# A minibinder for a Streptomyces monooxygenase family protein

The surface covered by this binder was mostly a helical stretch of the target, with acidic side chains toward one end, small residues in the middle and a hydrophobic patch alongside. The target was an antibiotic biosynthesis monooxygenase family protein from Streptomyces, or possibly one domain of it, and the binder had 64 residues.

Target sequence: MPMDSQPVNAPDSSVTFINIFEIAAEHVDAFVTQWEQRAALLSTKPGFLDSQLHRARSSQSRFQLVNVSHWESQEAWEAATADTEFQERTRAAREAPQTPITSSPGLYDVAAEFSA

Starting binder: SYDFTPEVKGLAERFTRALVAGDEEALESFSEEELEEIIPYFDAHQNWGAMMRAERLLEKARRR

The predicted pose of the binder on its target:
């Protein structure tokens, strides 16, 4: 959530982070558990707004998980994800003996928006 | 997996410290060649924040 006292609107500088995961469906539950622990740390960092991890409704989807998170700025996201403790947890998850996972991270701006 | 030299690891560690500290002057001091060397390091370690900052600085350096 943007700070109430900011005359320069944080939404003008805000970014959306999306990470798309290819992982075998039978490994999704374990990944979600591990992801929650890393997300909890990330949620304490300056500029974090929110994060959701979406799981596919079909086990046949190539992309079983999609993370969508929002940050006050790209700089805030860059610093938060470079944090030493966060990097240690990410390394530990990557090195655990388990099924390969491919992630496709990126930063986005809203290009179009509609609501009901 | 890619093996990185101690020199590249040292550069990446210095870059990361500057990034976390918000030290823009230190970040701007990295040369094009140094940025090209550390980007693969950050990618391999899934440090995408550092990777993307290094990529942005590299693009800036190439426009000069």
């Amino acid at each position: 959530m943007p700070m109430d006292s900011q005359p320069v609107n944080a939404p003008d500088s805000s970014v959306t982070f999306i990470n798309i995961f290819e992982i075998a469906a039978e490994h999704v539950d374990a990944f979600v558990t591990q992801w929650e622990q890393r997300a909890a740390l990330l949620s304490t960092k300056p500029g974090f707004l929110d994060s959701q991890l979406h799981r596919a409704r079909s086990s046949q989807s190539r992309f079983q998980l999609v993370n969508v998170s929002h940050w006050e700025s790209q700089e805030a996201w860059e610093a938060a994800t470079a944090d030493t403790e966060f990097q240690e947890r990410t390394r530990a998850a990557r090195e655990a003996p388990q099924t390969p996972i491919t992630s496709s991270p990126g930063l986005y701006d809203v290009a179009a928006e509609f609501s009901a | 997996s890619y093996d990185f030299t101690p020199e590249v690891k040292g550069l990446a560690e210095r870059f990361t410290r500057a990034l976390v500290a918000g030290d823009e002057e230190a970040l701007e001091s990295f040369s094009e060649e140094e940025l090209e060397e550390i980007i693969p390091y950050f990618d391999a370690h899934q440090n995408w924040g550092a990777m993307m900052r290094a990529e942005r600085l590299l693009e800036k350096a190439r426009r000069r």

All structures and outcomes here were computed, with no affinity measurements behind them.

In the starting model, the binder's first helix lay against target Glu78 and Ala82. Its third helix and the following loop reached target Ala82, Gln87 and Arg94. From its fourth helix, Trp48 rested on target Trp77 and Pro105, the Gly49 backbone hydrogen-bonded to target Thr81, and arginines faced the acidic patch. Every mutation was in the binder, and each mutant was compared with the current lead, initially the starting design.

## The first helix against Glu78 and Ala82

With L19F, predicted affinity fell sharply. Binder Leu19, in the first helix, had packed against target Glu78 and Ala82, whereas the phenylalanine mutant could not be placed on the target with confidence. A rigid aromatic ring may have been too bulky for that spot.

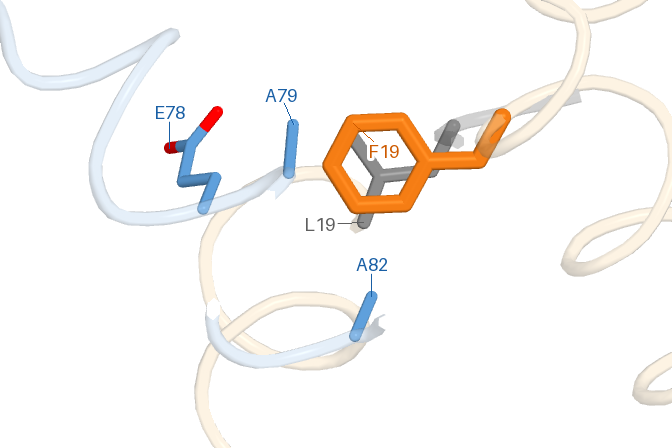
L19F beside target Glu78, Ala79 and Ala82, with the old side chain in gray, the new one in orange and target residues in blue. Throughout, dashed lines are the polar contacts of just the one model drawn; the description keeps to bonds found in a majority of the models.

L19P came out far behind in the prediction. No reliable pose replaced the one in which leucine touched Glu78 and Ala82 of the target. Proline has little reach and lacks the backbone amide hydrogen that a helix uses, so it probably disturbed both packing and helix.

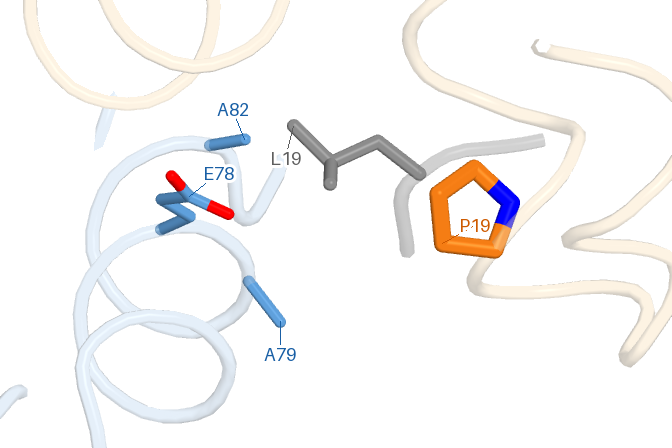
L19P laid onto the earlier design's pose, with target Glu78, Ala79 and Ala82.

## The loop and the fourth helix

The next mutant combined N47T and R53Y, and the modelled interface deteriorated severely. Binder Asn47, in the loop, had rested on target Ala82 and Gln87, while Arg53, in the fourth helix, had formed a salt bridge with target Glu78. The mutant's position was uncertain. Tyrosine cannot supply arginine's charge, but either mutation could have been responsible.

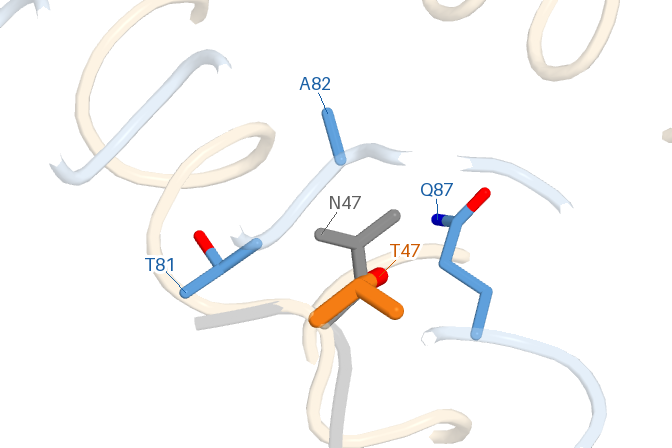
N47T with target Thr81, Ala82 and Gln87.

M52I, in the fourth helix, caused a large fall in predicted affinity. Methionine had lain against target Trp77 and Leu107, and isoleucine yielded no dependable complex. Both are hydrophobic, but isoleucine branches right next to the backbone, where there may have been little room.

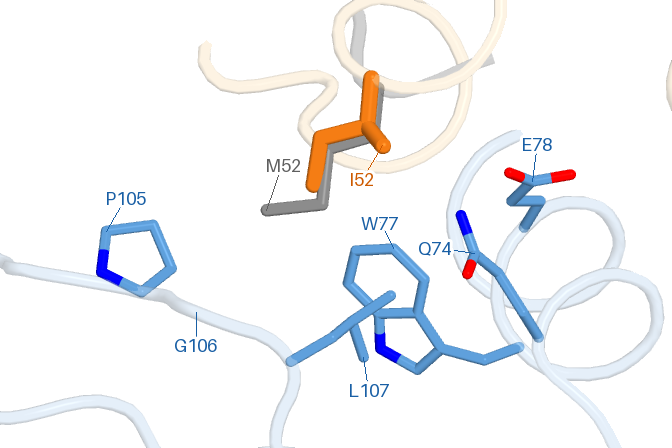
M52I among target Gln74, Trp77, Glu78, Pro105, Gly106 and Leu107.

R56L, one helical turn further along, also finished far behind in the prediction. Binder Arg56 had packed on target Gln74 and made salt bridges with Glu75 and Glu78. With leucine there was no trustworthy pose, plausibly because those carboxylates had lost a positive partner.

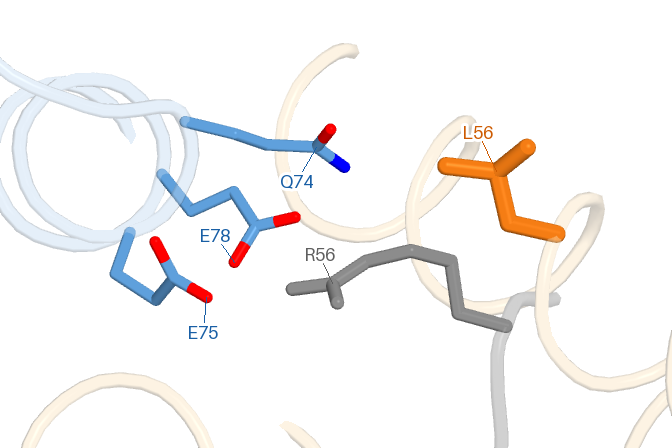
R56L facing target Gln74, Glu75 and Glu78.

## Position 19 and the binder's surface charges

Under L19A, the modelled interface deteriorated greatly. Leucine's packing on target Glu78 and Ala82 gave way to an unresolved binding mode. Alanine suits helices well, so the likely problem was a methyl group too short to fill the space.

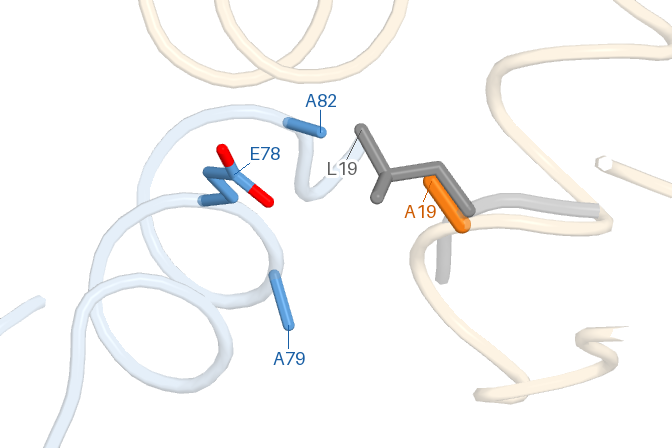
L19A near target Glu78, Ala79 and Ala82.

E24K and D43K were introduced together, and predicted affinity rose. Neither position, in the second and third helices respectively, held a steady target contact before or after, so direct contacts did not explain the gain. Replacing acids with lysines made the binder less negative, which may have eased its approach to the target's glutamates. The individual contributions were unknown, and both mutations passed into the current lead.

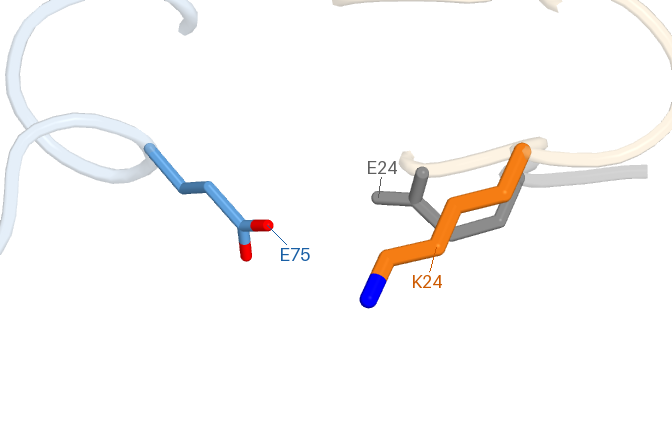
E24K with target Glu75.

L19M left the mutant far behind the current lead in the prediction. Methionine still touched target Glu78 and Ala82, as leucine had, but binder Val20 and Asn47 both lost their packing on Ala82. Together with the earlier substitutions, this suggested that leucine's particular shape helped seat its neighbours.

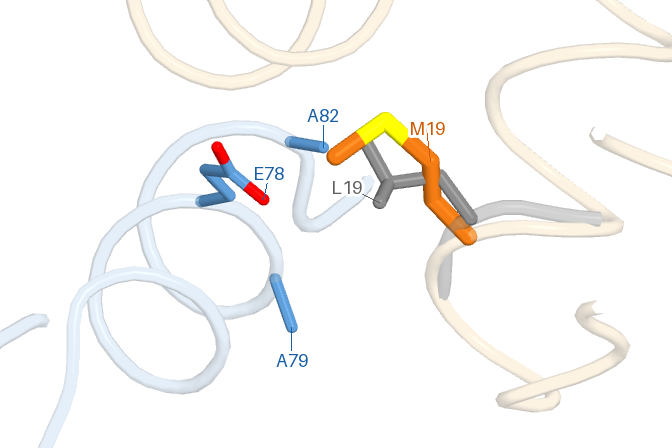
L19M against target Glu78, Ala79 and Ala82.

## Around Arg94 and Ala82

When A44K was paired with Q46R, predicted affinity fell. Binder Ala44, in the third helix, had only grazed target Arg94, and lysine made no lasting contact. In the loop, Gln46 had lightly touched target Gln87, Thr90 and Arg94. Its replacement hydrogen-bonded to target Ser103 and packed on Arg94, bringing positive charges close together. The backbone hydrogen bond from binder His45 to Arg94 also disappeared. Repulsion may have outweighed the new contacts, although neither mutation was tested alone.

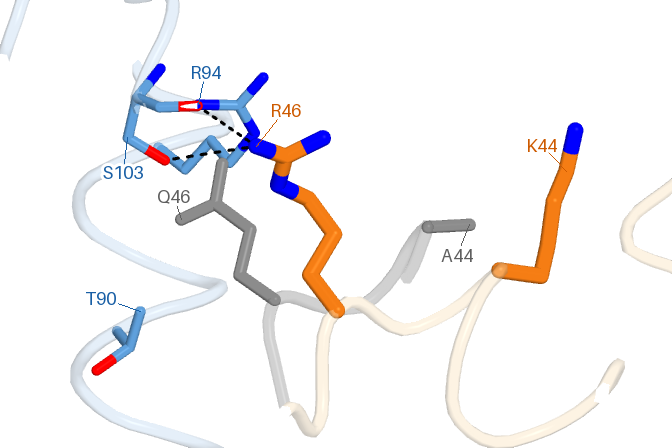
Q46R and A44K with target Thr90, Arg94 and Ser103.

A50L, in the fourth helix, made the modelled interface deteriorate markedly. Alanine had just brushed target Glu78 and Ala82. Leucine packed on Ala82, but binder Leu19 lost contact with both residues, and Asn47 came away from Ala82. The larger side chain seemed to gain its contact by displacing those around it.

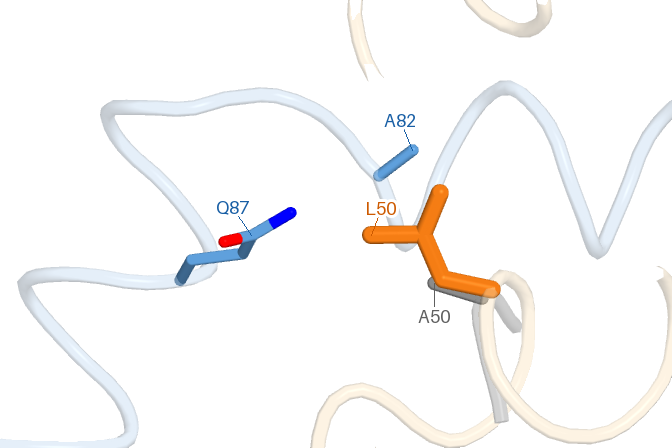
A50L beside target Ala82 and Gln87.

The combination of L19P and A44I came out a long way behind in the prediction. No credible pose remained to show either the first helix's packing on target Glu78 and Ala82 or the light touch of position 44 on target Arg94. Proline had already been damaging alone, so little could be learned about the isoleucine.

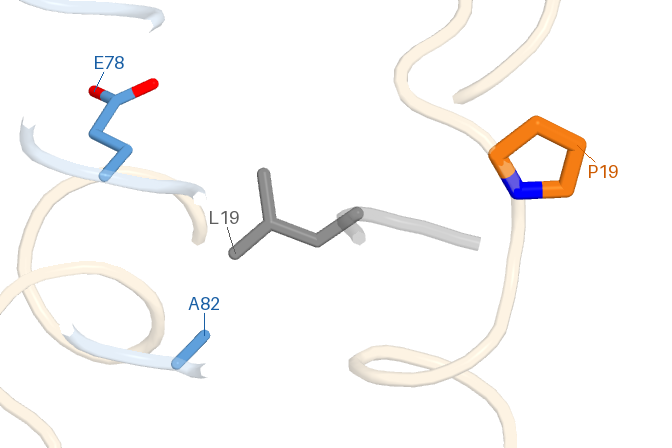
L19P laid onto the earlier design's pose, with target Glu78 and Ala82.

With H45W, in the third helix, predicted affinity stayed about level. Histidine's backbone hydrogen bond to target Arg94 was replaced by tryptophan packing on target Arg91. Aromatic rings pair well with arginine, and the exchange may have been roughly even. The current lead kept its histidine.

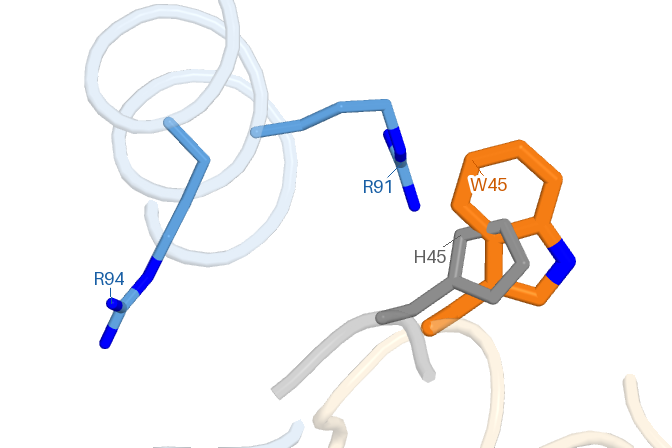
H45W near target Arg91 and Arg94.

## The fourth helix along Trp77 and Glu78

M52S came out ahead in the prediction. Methionine had packed on target Trp77 and Leu107. Serine gave up Leu107, kept Trp77, packed on Glu78 and hydrogen-bonded to both Gln74 and Glu78. Binder Leu19 also gained contact with target Ala79. A small hydroxyl-bearing residue apparently suited this polar edge better than methionine or branched isoleucine, and it joined the current lead.

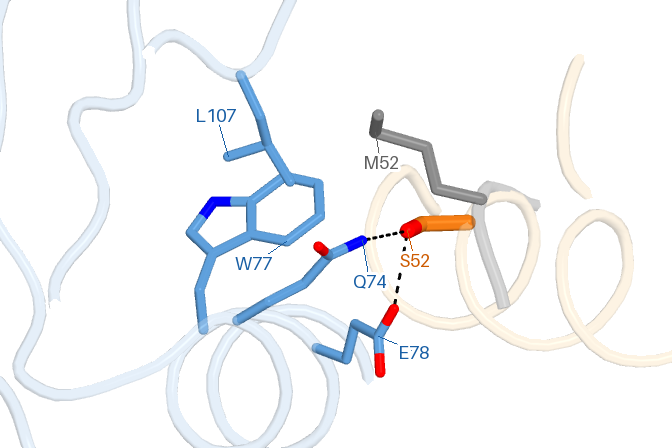
M52S among target Gln74, Trp77, Glu78 and Leu107.

Q46L together with S52G sent predicted affinity steeply down. In the loop, leucine packed on target Arg94, which glutamine had only skimmed along with Gln87. Glycine lacked serine's hydrogen bonds to target Gln74 and Glu78 and kept only a faint contact with Glu78, while binder Leu19 slipped off target Ala79. Losing the hydroxyl and loosening the helix were plausible causes, but the leucine could have shared the blame.

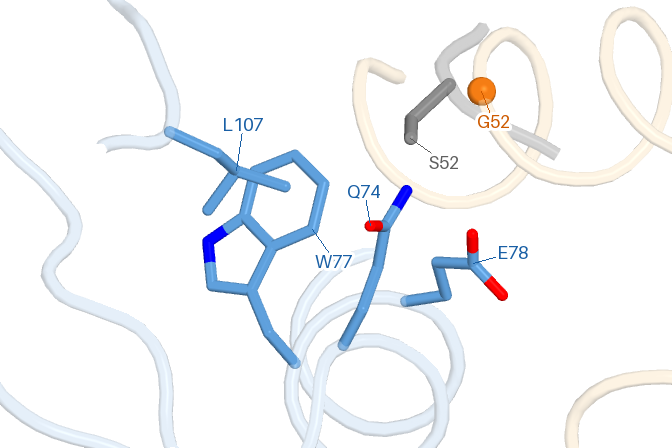
S52G with target Gln74, Trp77, Glu78 and Leu107.

For A50R with R53K, the modelled interface deteriorated drastically. Binder Ala50 had sat lightly against target Glu78 and Ala82, and Arg53 had formed a salt bridge with Glu78. The mutant had no well-defined pose despite its extra positive charge. Crowding at position 50 would fit the A50L result, and lysine may have lacked arginine's bonding geometry, but the effects could not be separated.

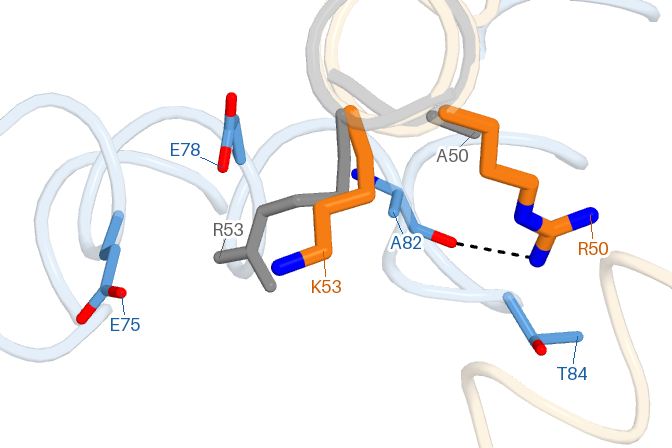
R53K and A50R near target Glu75, Glu78, Ala82 and Thr84.

After M51E, predicted affinity rose. This fourth-helix position made no stable target contact as either residue. Elsewhere, binder Trp48 gained packing on target Phe17, and Ser52 lost its packing on target Trp77. The helix may have settled slightly differently, though the contacts did not reveal why glutamate helped. The mutation was carried into the current lead.

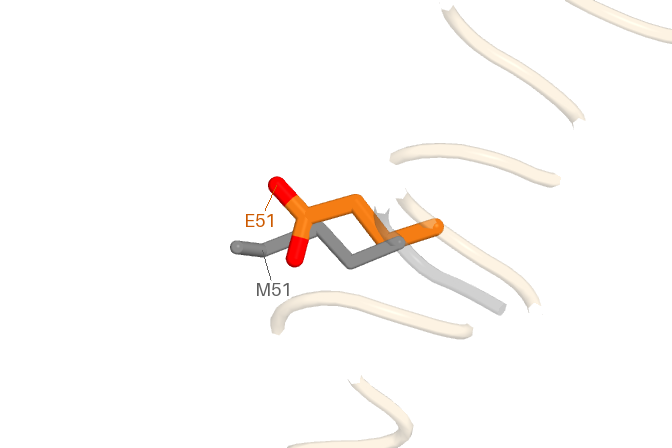
M51E, with no target residue close enough to be drawn.

R53N fell far behind in the prediction. Binder Arg53 had packed on target Glu75 and Glu78, holding the latter through a salt bridge and a backbone hydrogen bond. With asparagine, which is short and neutral, no convincing complex emerged. This mutation isolated position 53 and suggested that arginine's reach and charge mattered there.

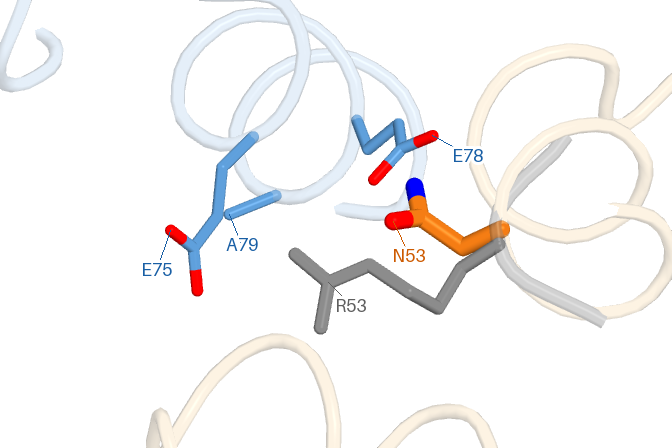
R53N laid onto the earlier design's pose, with target Glu75, Glu78 and Ala79.

## The complex as a whole

The best design carried E24K, D43K, M51E and M52S. It came out far ahead of the starting binder in the prediction, with a confidently modelled interface. In this model, binder Lys24 formed a salt bridge with target Glu75, a contact that had not been steady when the lysine was introduced.

Final binder: SYDFTPEVKGLAERFTRALVAGDKEALESFSEEELEEIIPYFKAHQNWGAESRAERLLEKARRR

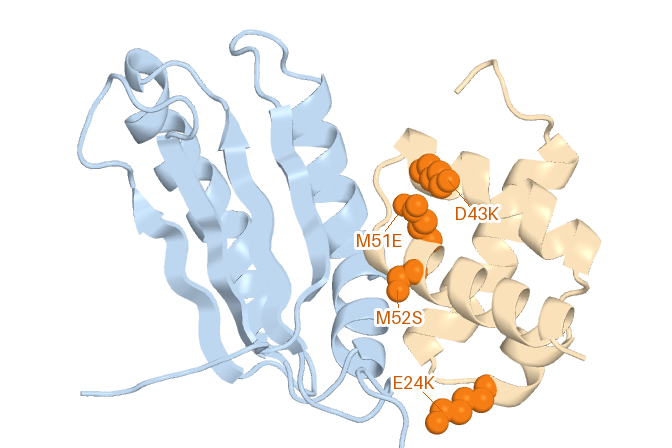
The whole final complex, with the target in pale blue, the binder in pale orange and side chains that differ from the start as orange spheres.

## What the predictions favored on this surface

At the target's acidic patch, the predictions favored long, positive side chains and a small hydrogen-bonding neighbour. Binder Arg53 and Arg56 paired with target Glu78, and Ser52 hydrogen-bonded to Gln74 and Glu78. Lysines at 24 and 43 helped as a pair, although the gain from Glu51, away from the target, showed that positive charge was no general rule.

Around target Ala82, they favored a close fit: leucine at binder position 19 and a small residue at 50. Binder Val20 and Asn47 completed that packing. Trp48 covered target Phe17, Trp77, Thr81 and Pro105, and the Gly49 backbone bonded to Thr81. These supporting residues were never varied alone, so their roles rested on modelled contacts.

The predictions argued against resizing or reshaping Leu19, adding bulk at 50, putting isoleucine at 52, or neutralizing Arg53 or Arg56. More tentatively, because the evidence came from paired mutations, they also disfavored glycine at 52 and a positive charge beside target Arg94.